Student: The target is 2-dehydropantoate 2-reductase from Eubacteriales, with this sequence: MKILVYGAGVLGCNLARNLLLAGKNVTLLARGNWAAEIRRNGLRIKDKFSLRTSVSRIPVVTELAPDAMYDVIFVVLRYTQLDSALDTLRANRTKNIVFVGNNVQAIPRT

The starting antibody Fv is: VH: QVQLQQPGAELVKPGASVKVSCKASGYDFTREVTYWVKQRPGQGLEWIGRIFPLTGWTNYNQKFKGKATLTVDKSSSTAYMQLSSLTSEDSAVYYCAIGNRYIPQVLLYWGQGTSVTVSS VL: DIVMTQSQKFMSTSVGDRVSVTCKASQNIGNDLAWYQQKPGQSPKALIYSASNRLSGVPDRFTGSGSGTDFTLTISNVQSEDLAEYFCQQYFESPFTFGAGTKLELK

Computed backbone of the complex, before any changes:
């Protein structure tokens, strides 16, 4: 089962780390210097209570190609980023797209 | 019947450009990513890039940026690769290829190849 | 870029033998690996996708195996028509690089 986490904010990174620790085949979509940082140093998440940092090796992509295939895409984007991602998501063939977030408005599945 | 039709050969002079065509039939051209591959004698296969005809989205091997330009003509179901500033290093066979709906990144259907010869 | 290494450029074999063509990725690519056969004067032909899945029309004597970084194409009961060059290709991340190829020759 191939999983893409689309978005590398705090929620996306935590979701991707937790899926990875559960033994899932997960890739993280991140951009710019953040993508380069994760590729070089791994996905680093600091535990607020223990003050320890978990480090996980995770595959990173910087875009969702039309010909890429995943079993599930978790879209973890702020509302303001979502419109720009919709064309990319529509061009991709993945059938199972899950939108994640507490404050995300309902988005029609297309 | 999926087919990708390429011209057999192109003879070109150094410094010039050439535009290699890949005419598609037997599938929905706009919905399949078209790939381009270079093969020099004795040097194996090199991945050049890909184009999604519906949107014009492209992705290139960095090695070929500035050398190769991928375009499509949706009305004629034809993909093109233009090679610029030709040198002897560009003499090769060039293939277009596609996957299918289920394994779109595996090159399942190939053109016959276009032999580009750069000669003074 | 991910480097795909086929350490054997040439392999000599006899009809009826078992031969294994190896391919090593410079990083973990999961199962995003394809194998291609190319005969002189022809376009490459896909044999295997996802490291181990045989494409339609490919004889059962072709078997793909491995995951992560180490991959193998095994040809059991080699036939004369299997004399060709074999390439691995990763499609984990762009550019989707090929190995340098392994030529299978009859001895």
């Amino acid at each position: 089962m191939k999983i893409l986490v689309y978005g590398a904010g705090v929620l996306g990174c935590n979701l991707a780390r937790n899926l990875l620790l559960a033994g899932k085949n997960v890739t993280l979509l991140a951009r710019g210097n953040w993508a380069a940082e994760i590729r070089r140093n791994g996905l680093r998440i600091k535990d607020k209570f223990s003050l320890r940092t978990s480090v996980s090796r995770i595959p990173v992509v910087t875009e969702l190609a039309p010909d890429a295939m995943y079993d599930v895409i978790f879209v973890v984007l702020r509302y303001t980023q979502l419109d720009s991602a919709l064309d990319t998501l529509r061009a991709n063939r993945t059938k199972n797209i899950v939108f994640v977030g507490n404050n995300v408005q309902a988005i029609p599945r297309t | 019947q999926v087919q990708l039709q390429q011209p057999g050969a192109e003879l070109v002079k150094p410094g010039a450009s050439v535009k290699v065509s890949c005419k598609a039939s037997g599938y929905d051209f706009t919905r399949e990513v078209t790939y381009w591959v270079k093969q020099r004698p004795g040097q194996g296969l090199e991945w050049i890039g890909r184009i999604f005809p519906l949107t014009g989205w492209t992705n290139y091997n960095q090695k070929f940026k500035g050398k190769a330009t991928l375009t499509v003509d949706k009305s004629s179901s034809t993909a093109y690769m233009q090679l610029s500033s030709l040198t002897s290093e560009d003499s090769a066979v060039y293939y277009c290829a596609i996957g299918n709906r289920y394994i779109p990144q595996v090159l399942l259907y190939w053109g016959q190849g276009t032999s580009v010869t750069v000669s003074s | 870029d991910i480097v795909m290494t086929q350490s054997q450029k040439f392999m000599s074999t006899s009809v009826g033998d078992r031969v294994s063509v190896t391919c090593k990725a410079s990083q973990n690519i999961g199962n995003d690996l394809a194998w291609y056969q190319q005969k002189p004067g022809q376009s490459p032909k896909a044999l295997i996708y996802s490291a181990s899945n045989r494409l339609s029309g490919v004889p059962d004597r072709f078997t793909g195996s491995g995951s992560g970084t180490d991959f193998t194409l095994t040809i059991s009961n080699v036939q004369s028509e299997d004399l060709a060059e074999y390439f691995c290709q990763q499609y984990f991340e762009s550019p989707f690089t090929f190995g340098a190829g392994t030529k299978l020759e009859l001895k």

All structures and outcomes discussed here are computed predictions rather than measurements.

With each chain numbered sequentially, the first mutant combines heavy-chain L54K and light-chain D32S. Is that harmful or helpful to the complex?

Tutor: Harmful, by a large predicted margin. Light-chain Asp32, in CDR-L1, forms a salt bridge with the target's Lys2, while heavy-chain Leu54, in CDR-H2, makes no lasting contact. Serine cannot supply the negative charge, which is a plausible cause. But the mutant cannot be placed reliably on the target, and neither mutation is tested alone. The starting design remains the current lead.

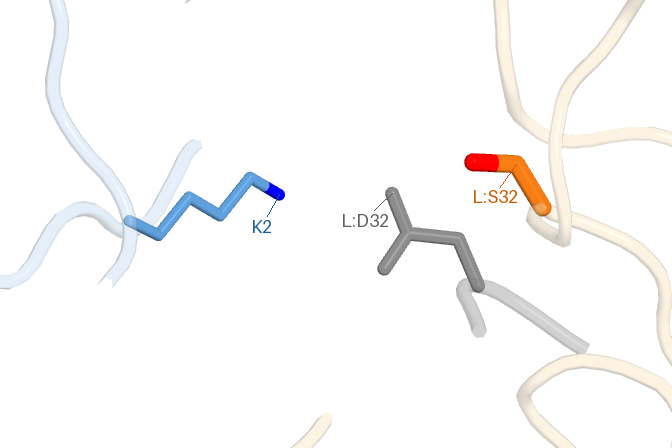
Light-chain D32S is shown beside the target's Lys2, with the old side chain gray, the new one orange and the target residue blue. The close-ups each come from a single predicted structure, whose polar contacts are dashed; only those that persist from model to model count as bonds in the text.

Student: Does the heavy-chain F52L mutant bind more tightly than the current lead?

Tutor: Yes, it is predicted to, and it becomes the current lead. Phe52, in CDR-H2, rests against the target's Pro66, whereas the smaller leucine only grazes it. Elsewhere, light-chain Asn28 gains contact with target Pro59, and light-chain Phe92 with target Thr27 and Val60, while a backbone hydrogen bond between heavy-chain Asn100 and target Arg93 disappears. Removing the ring may let the antibody settle with its light chain better engaged.

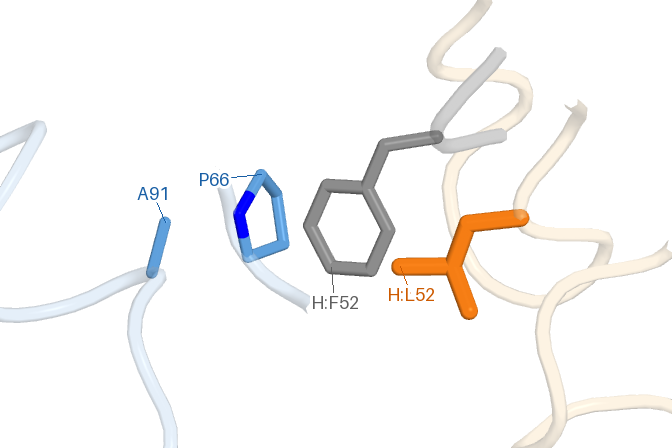
Heavy-chain F52L is shown with the target's Pro66 and Ala91.

Student: Is it true that heavy-chain W57L would leave binding unaffected?

Tutor: No, predicted binding drops sharply. Trp57, also in CDR-H2, lies against the target's Ala65 and Pro66, and with leucine there is no dependable model of the complex. Proline often stacks well on a broad aromatic face, and leucine probably cannot cover the same surface. Trp57 stays.

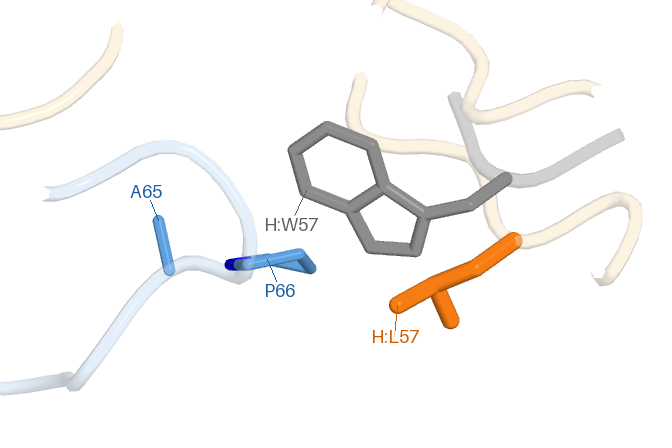
Heavy-chain W57L is shown with the target's Ala65 and Pro66.

Student: Do heavy-chain R31P and E32R together strengthen the antibody's hold?

Tutor: Yes, they strengthen modelled binding, and both are carried forward. The contacts do not explain why. In CDR-H1, position 31 only brushes the target's Arg93, whether it is arginine or proline. Heavy-chain Glu32 pairs with that arginine in the starting design, but has no stable contact once F52L is present, and neither does the new Arg32. Proline might stiffen the loop usefully, though neither mutation can be credited from this pair.

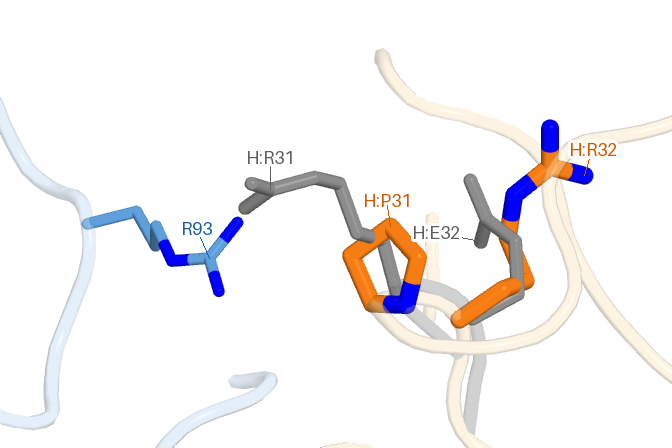
Heavy-chain R31P and E32R are shown with the target's Arg93.

Student: Is heavy-chain R50K helpful or harmful?

Tutor: Very harmful in the prediction, so it is dropped. Arg50, in CDR-H2, both presses against the target's Asp67 and forms a salt bridge with it. The lysine mutant has no trustworthy placement, even though it keeps the positive charge. This suggests that the site needs arginine's reach and its flat guanidinium group, which can offer a carboxylate several hydrogen bonds.

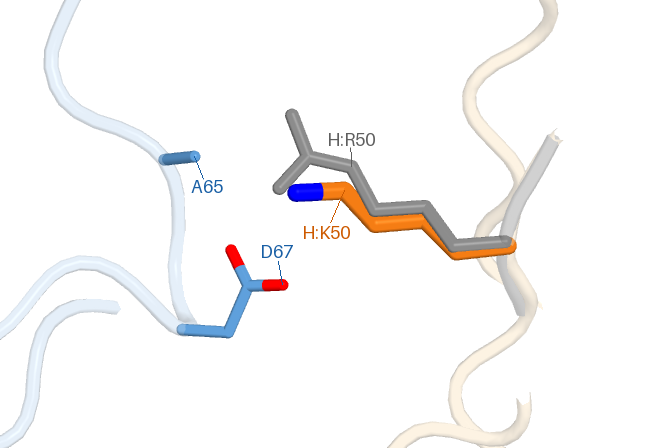
Heavy-chain R50K is shown with the target's Ala65 and Asp67, the mutant being laid onto the earlier design's pose.

Student: Does heavy-chain L52Y give tighter binding than the current lead?

Tutor: No, binding is expected to be far weaker, and Leu52 stays. Tyrosine restores fuller contact with the target's Pro66, and heavy-chain Gln105 gains contact with target Ala68, so the contacts alone do not account for the loss. Since leucine outperforms both phenylalanine and tyrosine, an aromatic ring here may be too bulky for the best overall fit.

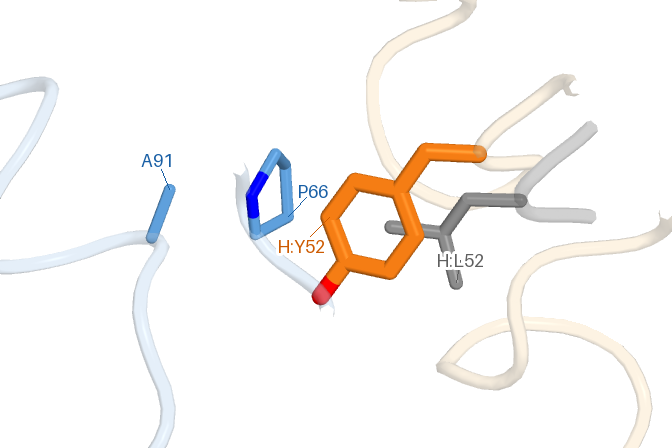
Heavy-chain L52Y is shown with the target's Pro66 and Ala91.

Student: Would light-chain F92L leave binding unaffected?

Tutor: No, predicted binding rises, and this mutant becomes the current lead. Phe92, in CDR-L3, touches the target's Thr27, Pro59, Val60 and Val61, of which leucine keeps Pro59 and Val61. Meanwhile, light-chain Asn28 picks up target Ile58, and light-chain Glu93 picks up target Val61. Leucine is still hydrophobic enough for this patch, and its smaller size may let its neighbours approach more closely.

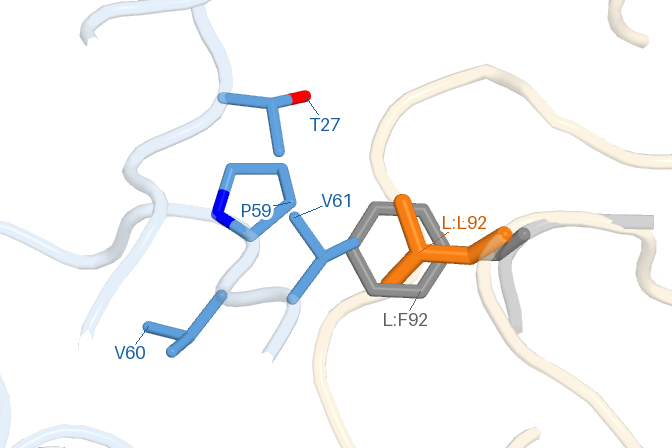
Light-chain F92L is shown with the target's Thr27, Pro59, Val60 and Val61.

Student: Does heavy-chain R32E, which restores the starting residue, strengthen the hold on the target?

Tutor: No, computed binding stays roughly where it was, so the current lead keeps Arg32. That arginine has no consistent partner on the target, whereas glutamate forms a salt bridge with target Arg93. The attraction may be offset by the cost of taking water away from both charges. The result also suggests that heavy-chain Arg32 is not essential to the current lead.

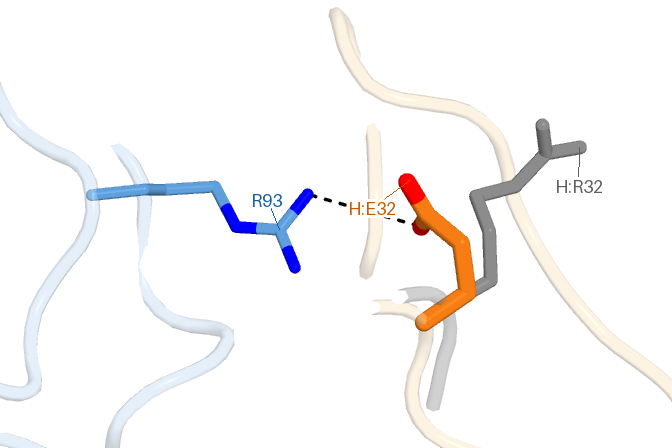
Heavy-chain R32E is shown with the target's Arg93.

Student: Is heavy-chain Q105K harmful or helpful to the complex?

Tutor: Harmful, according to the prediction. Gln105, in CDR-H3, hydrogen-bonds to the target's Asp67 and sits against both Asp67 and Ala68. Lysine still touches Asp67, but loses the hydrogen bond and the Ala68 contact without forming a salt bridge. Heavy-chain Arg50 already pairs with that aspartate, so a neutral amide may fit better than another positive charge. Gln105 is retained.

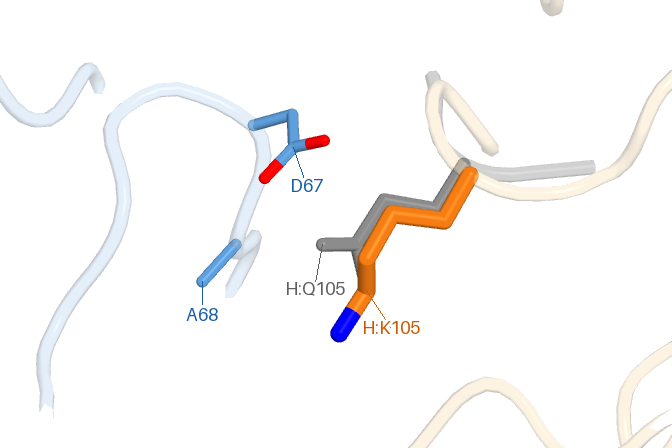
Heavy-chain Q105K is shown with the target's Asp67 and Ala68.

Student: Does the heavy-chain Y102R mutant bind more tightly than the current lead?

Tutor: No, modelled binding is essentially unchanged, and the mutation is not kept. Tyrosine and arginine at this CDR-H3 position both just skim the target's Met69. Such a marginal contact probably explains why a big change in chemistry matters so little.

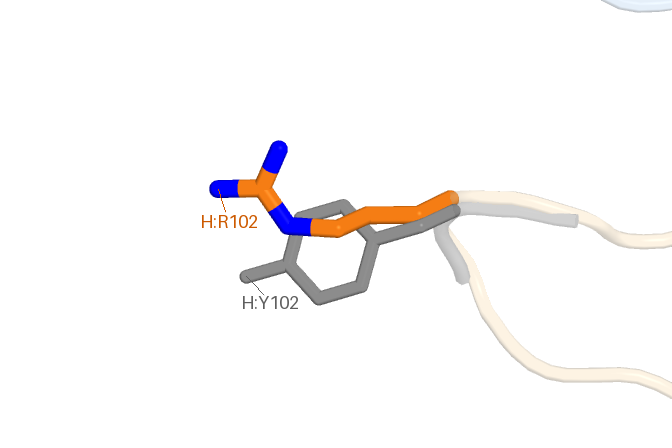
Heavy-chain Y102R is shown with no target residue near enough to be drawn.

Student: Is it true that heavy-chain Q105Y with light-chain N28K would leave binding as it is?

Tutor: No, predicted binding falls steeply, and neither is kept. In the current lead, heavy-chain Gln105 engages the target's Asp67 and Ala68, while light-chain Asn28, in CDR-L1, lies against target Ile58 and Pro59. The mutant has no reliable bound arrangement. Tyrosine might crowd the Asp67 loop, or lysine might be repelled by the target's nearby Arg57, but their effects cannot be separated.

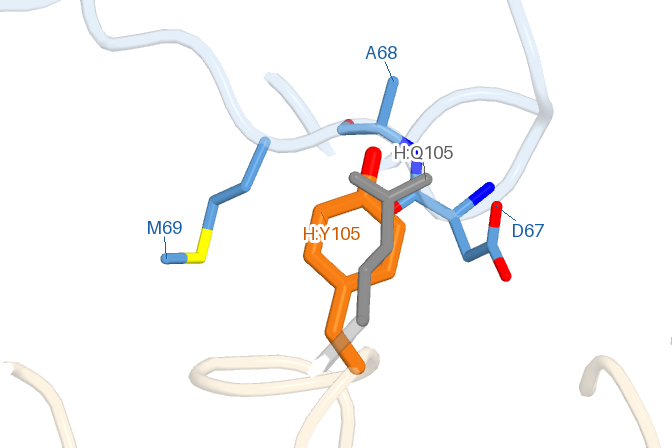
Heavy-chain Q105Y is shown with the target's Asp67, Ala68 and Met69.

Student: At the same positions, do heavy-chain Q105T and light-chain N28L strengthen binding?

Tutor: No, it is predicted to stay about level, so the current lead stands. Threonine touches the target's Asp67 but gives up the hydrogen bond and the contact with Ala68. Leucine keeps target Ile58 and Pro59 and also reaches Arg57. A light-chain gain may cancel a heavy-chain loss, or both mutations may simply be mild.

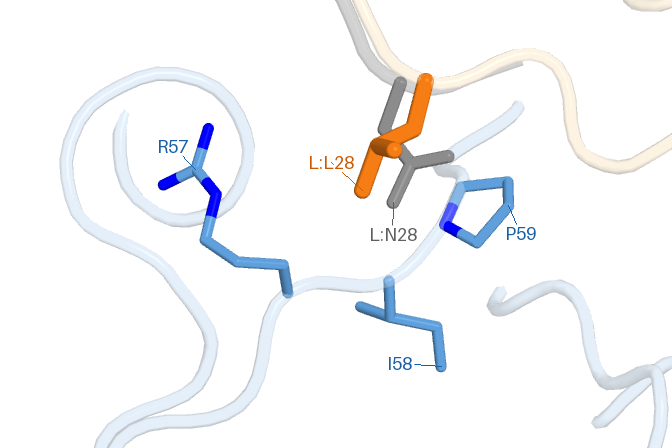
Light-chain N28L is shown with the target's Arg57, Ile58 and Pro59.

Student: Does light-chain N28D alone help or harm the complex?

Tutor: It does considerable harm in the prediction, so Asn28 stays. Aspartate keeps the contact with target Pro59, loses Ile58 and makes no salt bridge with Arg57. The heavy chain is affected too: its Pro104 loses target Met69, and its Gln105 trades its packing and hydrogen bond with target Asp67 for a bond to that residue's backbone. Aspartate is nearly the same size as asparagine, so its charge, placed beside nonpolar residues, may be what unsettles the fit.

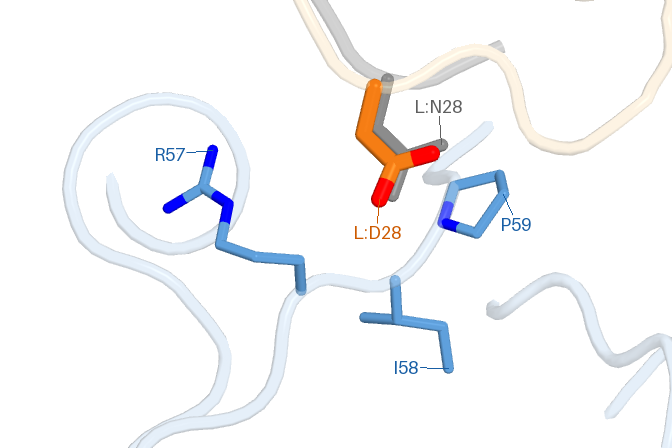
Light-chain N28D is shown with the target's Arg57, Ile58 and Pro59.

Student: Does the heavy-chain Y35H mutant hold the target more tightly than the current lead?

Tutor: No, computed binding is much weaker, and the mutant is set aside. Tyr35, in CDR-H1, hydrogen-bonds to the target's Asp67. Histidine makes no lasting contact, and the hydrogen bond from heavy-chain Gln105 to Asp67 goes as well. Histidine can donate hydrogen bonds, but it is probably too short here, and the bonds around this aspartate may support one another.

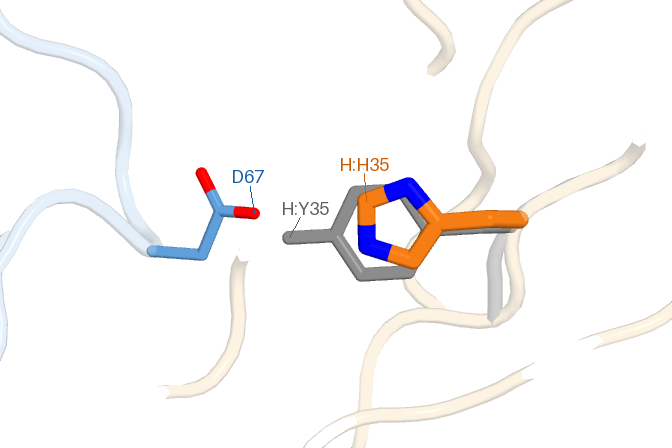
Heavy-chain Y35H is shown with the target's Asp67.

Student: Would binding be unaffected by heavy-chain Y35S?

Tutor: No, a large drop is predicted, and Tyr35 remains. Where tyrosine bonds to the target's Asp67, serine yields no convincing model of the complex. Both carry a hydroxyl, so the likely difference is that tyrosine's ring holds it far enough out to meet the aspartate.

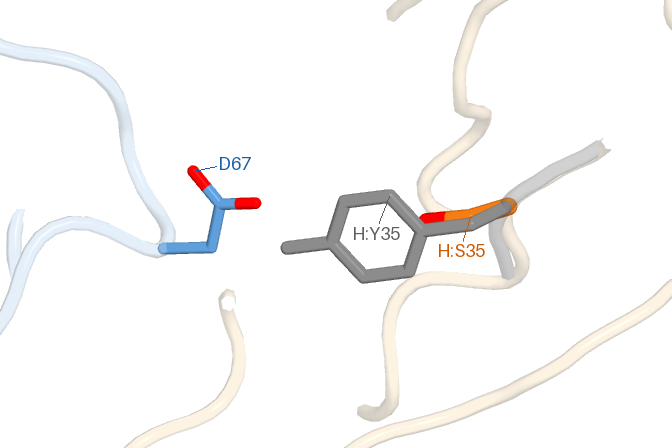
Heavy-chain Y35S is shown with the target's Asp67, the mutant being laid onto the earlier design's pose.

Student: Does heavy-chain R50N strengthen the antibody's grip?

Tutor: No, modelled binding gets weaker, so Arg50 is kept. Its salt bridge and packing with the target's Asp67 are lost, and the antibody sits differently, with heavy-chain Asn50 hydrogen-bonding to target Asn103. Together with the lysine result, this suggests that both the shape and the charge of arginine help anchor the antibody at Asp67.

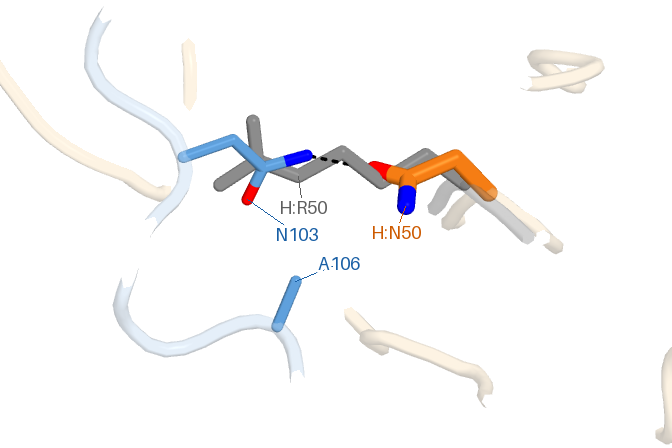
Heavy-chain R50N is shown with the target's Asn103 and Ala106, the old antibody being laid onto the new pose.

Student: Which design comes out best overall?

Tutor: The one carrying heavy-chain R31P, E32R and F52L with light-chain F92L. It is predicted to bind far better than the starting design, and its interface is modelled with confidence. Its sequence is: VH: QVQLQQPGAELVKPGASVKVSCKASGYDFTPRVTYWVKQRPGQGLEWIGRILPLTGWTNYNQKFKGKATLTVDKSSSTAYMQLSSLTSEDSAVYYCAIGNRYIPQVLLYWGQGTSVTVSS VL: DIVMTQSQKFMSTSVGDRVSVTCKASQNIGNDLAWYQQKPGQSPKALIYSASNRLSGVPDRFTGSGSGTDFTLTISNVQSEDLAEYFCQQYLESPFTFGAGTKLELK

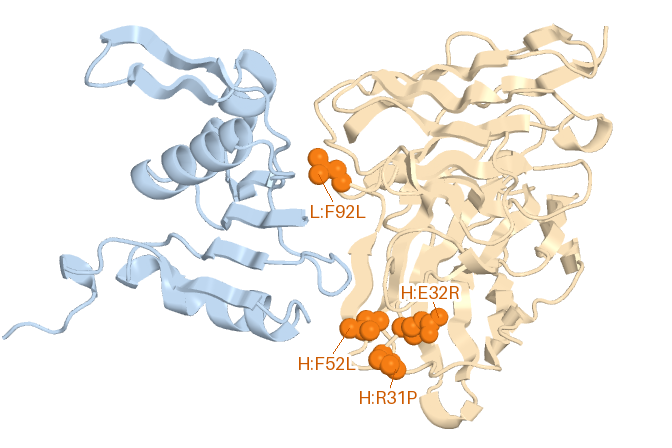
The whole final complex is shown with the target pale blue, the antibody pale orange and the side chains that differ from the start as orange spheres.

Student: What does this target want from a binder?

Tutor: The predictions chiefly favor a precise set of partners for the target's Asp67: arginine at heavy-chain 50 for the salt bridge and tyrosine at heavy-chain 35 for a hydrogen bond, with heavy-chain Val33 and Pro104 packed alongside. Heavy-chain Gln105 adds another hydrogen bond, though threonine is tolerated there when paired with light-chain Leu28. Over the target's Ala65 and Pro66, they favor broad tryptophan at heavy-chain 57, with leucine beside Pro66 at heavy-chain 52.

On the light chain, they favor leucine at 92 against target Pro59 and Val61, and an uncharged residue at 28 against target Ile58 and Pro59. Light-chain Asp32 and Glu93 pair with target Lys2 and Arg39 respectively, and Glu93 also hydrogen-bonds to target Thr62, although no mutant isolates either acid's contribution.

Heavy-chain 32 and 102 tolerate the alternatives tried. The predictions argue against shortening heavy-chain Tyr35, Arg50 or Trp57, and against an aromatic ring at heavy-chain 52, lysine at heavy-chain 105 or aspartate at light-chain 28.